The target is a ferrous iron transporter FeoA-like domain-containing protein from Fusobacteriota.

Target sequence: MACPITFAESNKTLKIVKILGGDRAKSKLLDRGLRVGEYLSMSKGSCRGNIILKTKTSKYAVGFGLASKIIVDEV

Starting nanobody, numbered sequentially along the chain: QVQLVESGGGLVQAGGSLRLSCAASGADSNFYYMTWFRQAPGKEREFVAAVRWSDGITTYLPSVKGRFTISRDNAKNTVYLQMSSLKPEDTAVYYCGGRERSSSPYSRGKFYWGQGTQVTVSS

The predicted pose of the binder on its target:
């Protein structure tokens, strides 16, 4: 069932099902390869306010504001 | 076992307001977060709003932000969706869902969702 990625449990498989917000938010995430259908996990970042998104190929630090626009399924 | 029961749906004119409630039955349920979804006929289920139980932080679908407010009452294990400035495109069955906290750090808590409540907004 879907939730904001910021609410999901760390280090467990998630699937992006929707990106909220406008074209700017979608473009920023797409530049990192983060799109609907992508599988990933997340963990808390070492810096305050950031989360770490880990895909099959890469890790990305994403700020809380942008991260809160990512809706995931907890698979 | 936890059961989620939605109420407060109905028929309302465009521009009107409704308040949906989602009560968790089952003593001492301990949710991690709760969320509202909706599904209109022929459309995919759509995220509407969510609230994290520990600190009350909320997230909204952009098209409802400023019109809908999700809130919680920890004492009653109840989440609400206050809907204002309703539009015909808000017509859907509204479902609440909740992720129960796991007793183990190595497993997910169960996810519960209710049967839904119909909201119909006439023009």
């Amino acid at each position: 069932m879907a939730c904001p990625i910021t609410f999901a449990e760390s280090n467990k498989t998630l699937k992006i099902v929707k990106i909220l917000g406008g074209d700017r938010a979608k473009s920023k995430l797409l530049d990192r390869g983060l799109r609907v259908g992508e599988y990933l996990s997340m963990s808390k970042g070492s810096c305050r306010g950031n989360i770490i998104l880990k895909t099959k190929t890469s890790k990305y630090a994403v700020g809380f504001g942008l991260a809160s626009k990512i809706i995931v399924d907890e698979v | 076992q936890v059961q989620l029961v939605e109420s407060g749906g109905g028929l309302v004119q465009a521009g009107g307001s409704l308040r949906l409630s989602c009560a968790a039955s089952g003593a001492d349920s301990n949710f991690y977060y709760m969320t509202w979804f909706r599904q209109a006929p022929g459309k995919e289920r759509e995220f509407v709003a969510a609230v994290r139980w520990s600190d009350g932080i909320t997230t909204y679908l952009p098209s409802v932000k400023g019109r809908f407010t999700i809130s919680r009452d920890n004492a009653k294990n109840t989440v609400y969706l206050q809907m204002s400035s309703l539009k015909p495109e808000d017509t859907a069955v509204y479902y609440c869902g909740g992720r129960e906290r796991s007793s183990s750090p190595y497993s997910r808590g169960k996810f519960y969702w209710g049967q839904g409540t119909q909201v119909t907004v006439s023009s």

All structures and binding effects here are computed predictions, not laboratory measurements.

Let's talk about T to Q at position 35 and F to H at position 111. Together they are predicted to help binding. In CDR1, T35 only grazes target A2, whereas the longer Q35 hydrogen-bonds to the A2 backbone and packs against target M1 and C3. H111 in CDR3 rests on M1, as the phenylalanine does. Elsewhere, binder R99 reaches M1 and binder R108 gains a salt bridge to target E9. A better hold on the target's N-terminus is a plausible explanation, and both substitutions enter the running best.

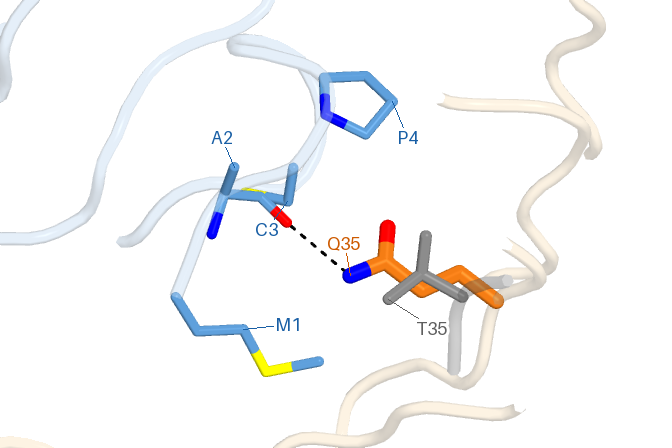
T to Q at position 35 beside target M1, A2, C3 and P4, with the old side chain gray, the new one orange and target residues blue. Each close-up shows one of several predicted models, with close polar atoms joined by dashes; a bond that most other predictions lack is treated as absent in the text.

The change of Y to I at position 32 with T to S at position 59 helps predicted binding. I32 in CDR1 packs against target E9, which the tyrosine only brushes in the running best. In CDR2, S59 trades the threonine's contact with target P4 for one with F7. These small shifts do not reveal which substitution matters, and both are carried forward.

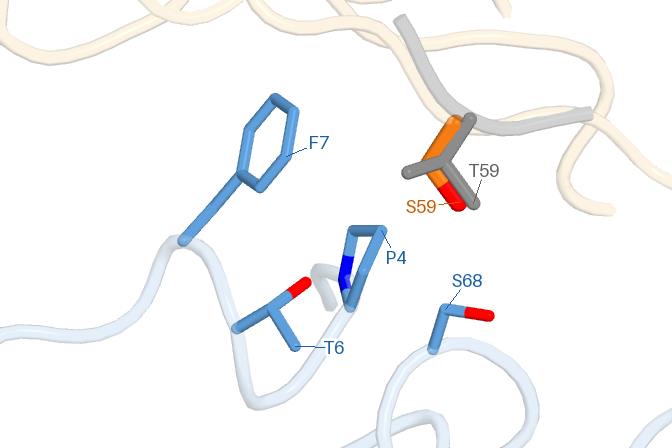
T to S at position 59, with target P4, T6, F7 and S68.

S to D at position 59 with G to A at position 98 is a predicted loss for binding. D59 keeps target F7 and adds P4 and S68, but a charged group may be costly beside this largely nonpolar patch. A98 in CDR3 gives up the glycine's faint contact with target M1. Neither is kept.

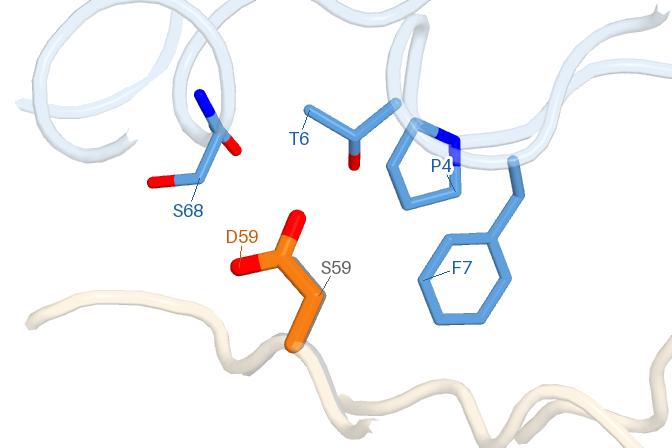
S to D at position 59, with target P4, T6, F7 and S68.

In the variant with I to R at position 57 and R to W at position 108, predicted recognition of the target is much poorer. R108 in CDR3 forms salt bridges with target E9 and E74. W108 packs more widely and keeps the hydrogen bonds to the backbone of target T13 and V75, but it has no charge to pair with the glutamates, which is the likely cost. R57 in CDR2 packs on target F64, while binder Q35 loses M1. The running best stands.

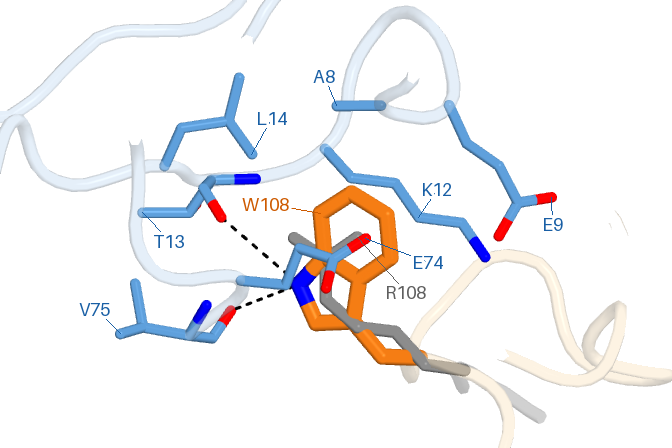
R to W at position 108, with target E9, K12, T13, L14, E74 and V75.

Let's talk about I to Y at position 32 and I to G at position 57. They leave predicted binding about the same. Y32 packs on target E9 as I32 does. I57 only skims target F7 and F64, so there seems little to lose by removing its side chain. Neither substitution is adopted.

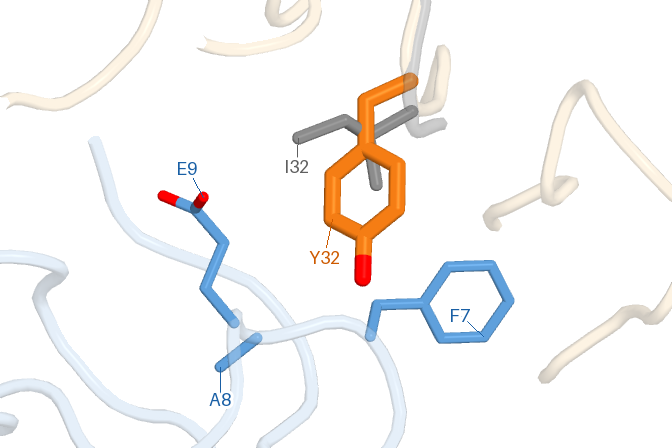
I to Y at position 32, with target F7, A8 and E9.

The change of A to I at position 50 with R to L at position 52 badly hurts predicted binding. Both CDR2 residues still touch target F7, and I50 keeps P4, but L52 cannot make the arginine's hydrogen bond to the backbone of target T6. That loss, or crowding where an alanine already fits, may explain the drop. The pair is discarded.

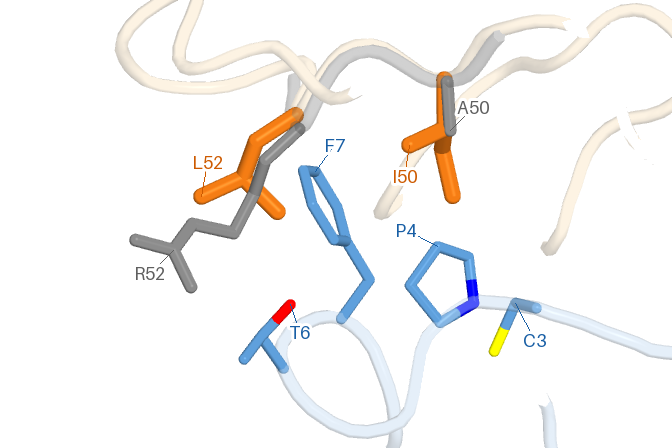
A to I at position 50 and R to L at position 52, with target C3, P4, T6 and F7.

G to L at position 97 with R to H at position 108 is a large predicted loss for binding. H108 keeps the hydrogen bonds to target T13 and V75, but the shorter, mostly uncharged ring forms neither salt bridge. L97 in CDR3 and binder F37 now pack on target M1 as Q35 loses it, and binder S102 and S104 gain backbone hydrogen bonds. These additions apparently do not compensate, and the running best is unchanged.

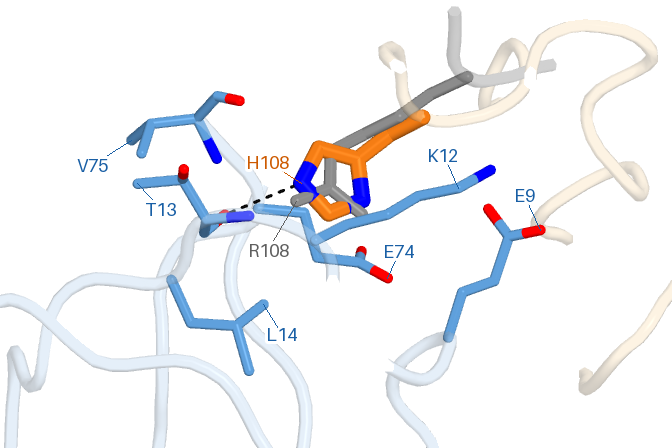
R to H at position 108, with target E9, K12, T13, E74 and V75.

In the variant with Q to T at position 35 and P to G at position 105, modelled recognition is much poorer. T35 loses the hydrogen bond to target A2 and the packing on M1. P105 hardly meets the target, but glycine there could loosen CDR3. Binder F47 and S59 also slip off target L20 and F7, respectively, although F37 and I57 gain contacts. Both substitutions are dropped.

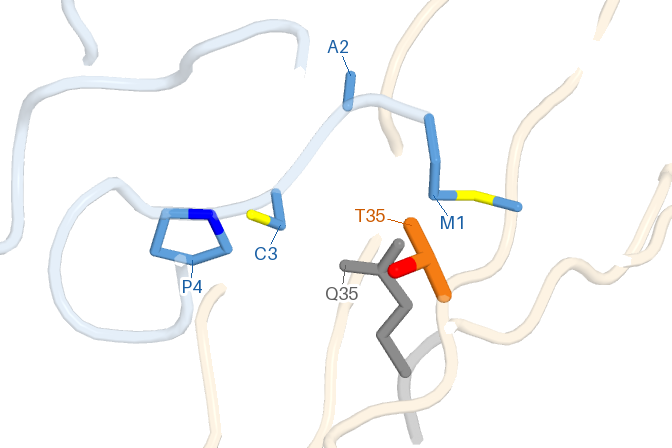
Q to T at position 35, with target M1, A2, C3 and P4.

Let's talk about R to F at position 52 and P to E at position 105. They are predicted to hurt binding severely. The variant has no reliable docked arrangement, so its contacts cannot be read. Phenylalanine cannot reproduce the R52 hydrogen bond to target T6, and losing the proline may reshape CDR3, but both explanations are conjecture. Neither is retained.

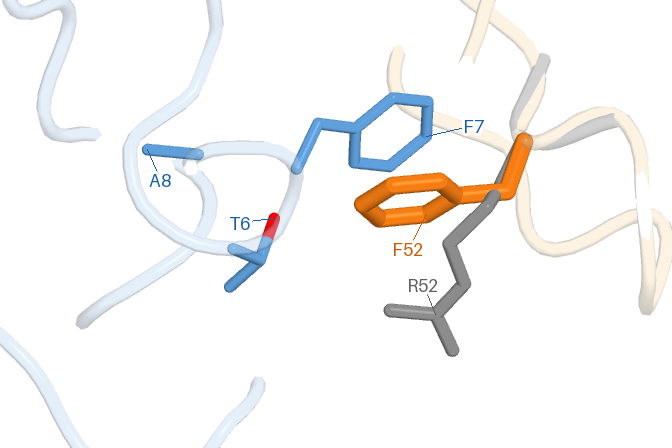
R to F at position 52, laid onto the earlier design's pose, with target T6, F7 and A8.

The change of Q to T at position 35 with I to G at position 57 sharply hurts predicted binding. T35 again lacks the bond to target A2. Binder R108 also loses its links to target E9, K12 and T13, while gaining packing on V75. Since G57 is tolerated alongside Y32, the loss of Q35 is the likelier cause. The running best stays.

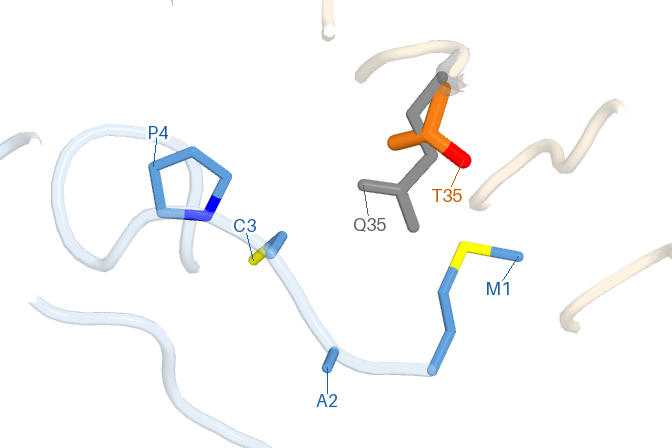
Q to T at position 35, with target M1, A2, C3 and P4.

Y to E at position 33 with V to I at position 51 is a major predicted loss for binding. No dependable pose emerges. In the running best, Y33 in CDR1 packs against target M1, C3, F7 and E74 and hydrogen-bonds to E74, whereas V51 in CDR2 only grazes F7. Glutamate would remove the ring and bring a negative charge near E74, a plausible double penalty. The variant is set aside.

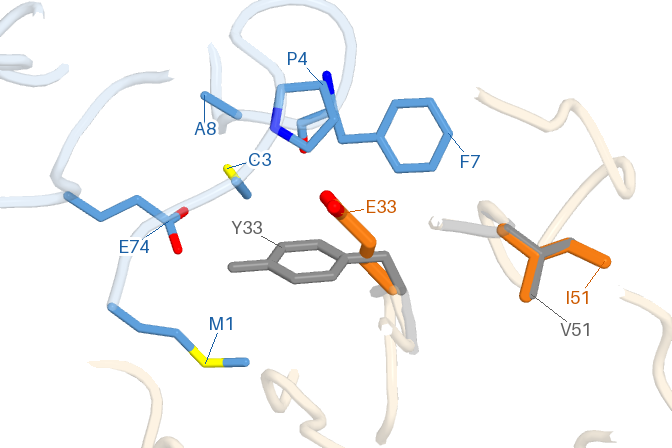
Y to E at position 33 and V to I at position 51, laid onto the earlier design's pose, with target M1, C3, F7 and E74.

In the variant with V to L at position 51 and S to K at position 59, predicted recognition is far poorer. L51 stays at the fringe of target F7. K59 leaves F7 for target P4 and S68, hydrogen-bonding to the latter, while binder Q35 loses M1 and binder S107 loses its backbone bond to target K12. The long, charged lysine may shift how the nanobody sits. Neither substitution is kept.

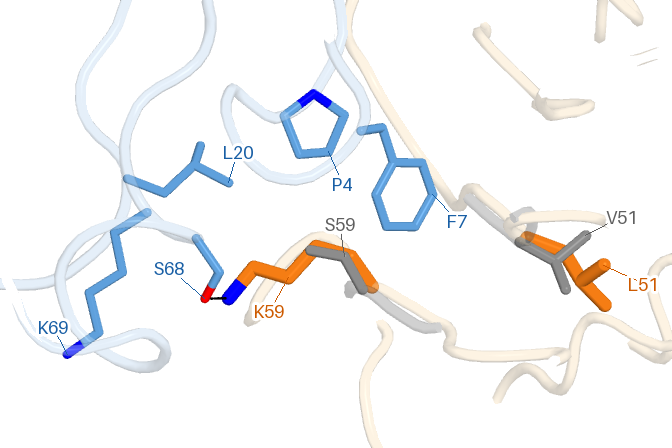
S to K at position 59 and V to L at position 51, with target P4, F7, L20, S68 and K69.

Let's talk about A to Y at position 50 and S to D at position 59. They are expected to hurt binding greatly. This variant yields no trustworthy pose. D59 still docks in the variant with A98, so suspicion falls on the tyrosine, which may not fit where A50 meets target P4 and F7. The running best remains.

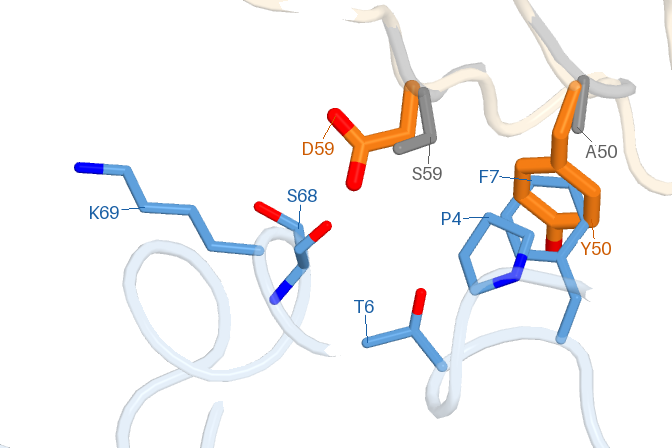
S to D at position 59 and A to Y at position 50, laid onto the earlier design's pose, with target P4, F7, S68 and K69.

The change of I to V at position 57 with R to F at position 99 greatly hurts predicted binding. V57 is as peripheral as the isoleucine. F99 in CDR3, however, replaces a salt bridge to target E74 with a glancing contact. Binder Y33 also loses E74, and binder I32 loses target E9. The acidic patch appears to need its positive partner, and the pair is not adopted.

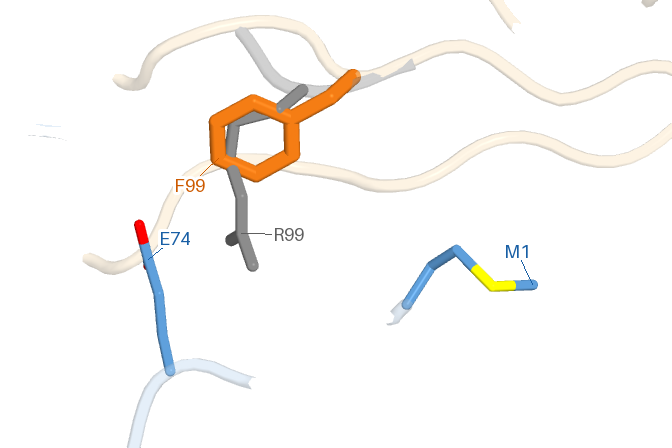
R to F at position 99, with target M1 and E74.

P to R at position 105 with R to L at position 108 is a large predicted loss for binding. L108 forfeits the salt bridges and the hydrogen bonds, and only brushes target K12. Binder Y33 stops packing on target E74. R105 finds no stable partner, so an arginine elsewhere in the loop does not seem to stand in for R108. Both are discarded.

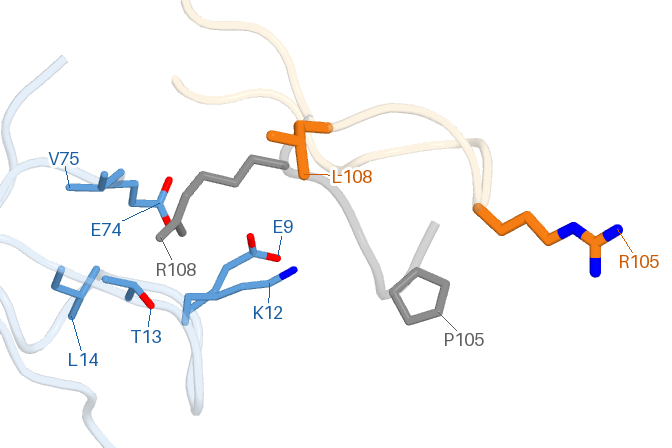
R to L at position 108 and P to R at position 105, with target E9, K12, T13, E74 and V75.

In the variant with I to R at position 32 and Y to F at position 33, predicted recognition is better. R32 keeps the packing on target E9, adds salt bridges to E9 and E74, and hydrogen-bonds to the backbone of target F7. F33 gives up E74 but keeps its ring against target M1, C3 and F7. The new charge pairing probably outweighs the missing hydroxyl and some packing lost by binder Q35 and R99. Both substitutions join the running best.

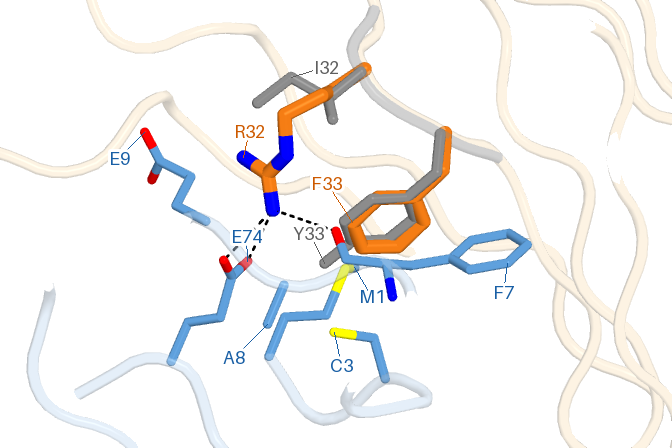
Y to F at position 33 and I to R at position 32, with target M1, C3, F7, E9 and E74.

Let's talk about S to T at position 59 and P to Q at position 105. They make little difference to predicted binding. T59 touches target P4 and S68 instead of F7, which suggests that either small hydroxyl side chain suits this spot. Q105, like the proline, only skims target K12. New hydrogen bonds from binder S102 to target E9 and K12 bring no evident benefit, and the running best is retained.

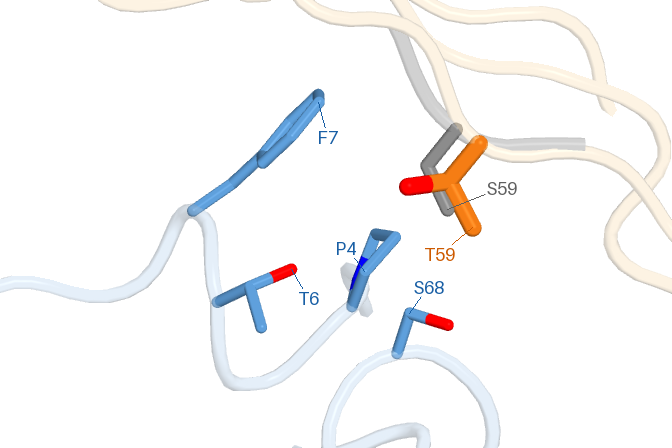
S to T at position 59, with target P4, T6, F7 and S68.

The best design overall carries R32, F33, Q35, S59 and H111. It has a confidently modelled interface and is predicted to bind far better than the start.

Final sequence: QVQLVESGGGLVQAGGSLRLSCAASGADSNFRFMQWFRQAPGKEREFVAAVRWSDGITSYLPSVKGRFTISRDNAKNTVYLQMSSLKPEDTAVYYCGGRERSSSPYSRGKHYWGQGTQVTVSS

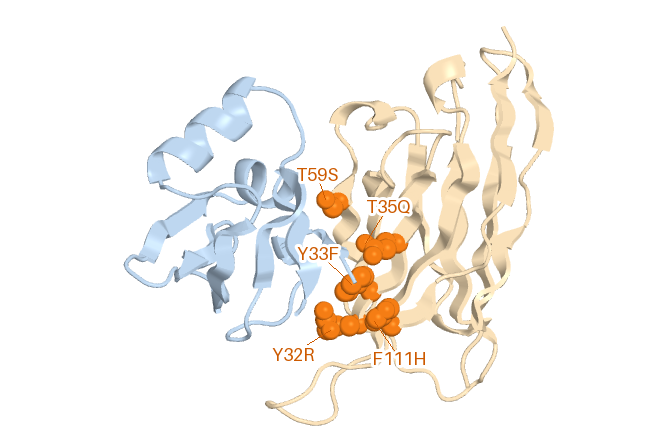
The final complex, with the target pale blue, the binder pale orange and the side chains that differ from the start as orange spheres.

The predictions favor a binder that meets target E9 and E74 with arginines at positions 32, 99 and 108. At the target's N-terminus, they favor an aromatic ring at binder position 33 over M1, C3 and F7, and a glutamine at 35 to reach the A2 backbone. Around target P4 and F7, they favor a small residue at 50, arginine at 52, and serine or threonine at 59. The framework residues F47, L61 and P62 cover target L20 but are untested, while position 57 appears more forgiving.

Because the substitutions come in pairs, individual preferences remain inferences. The predictions argue against bulk at 50, charge at 59, an acid at 33 and threonine at 35. Most consistently, they argue against replacing the arginines at 52, 99 and 108, even when the replacement packs against more of the target.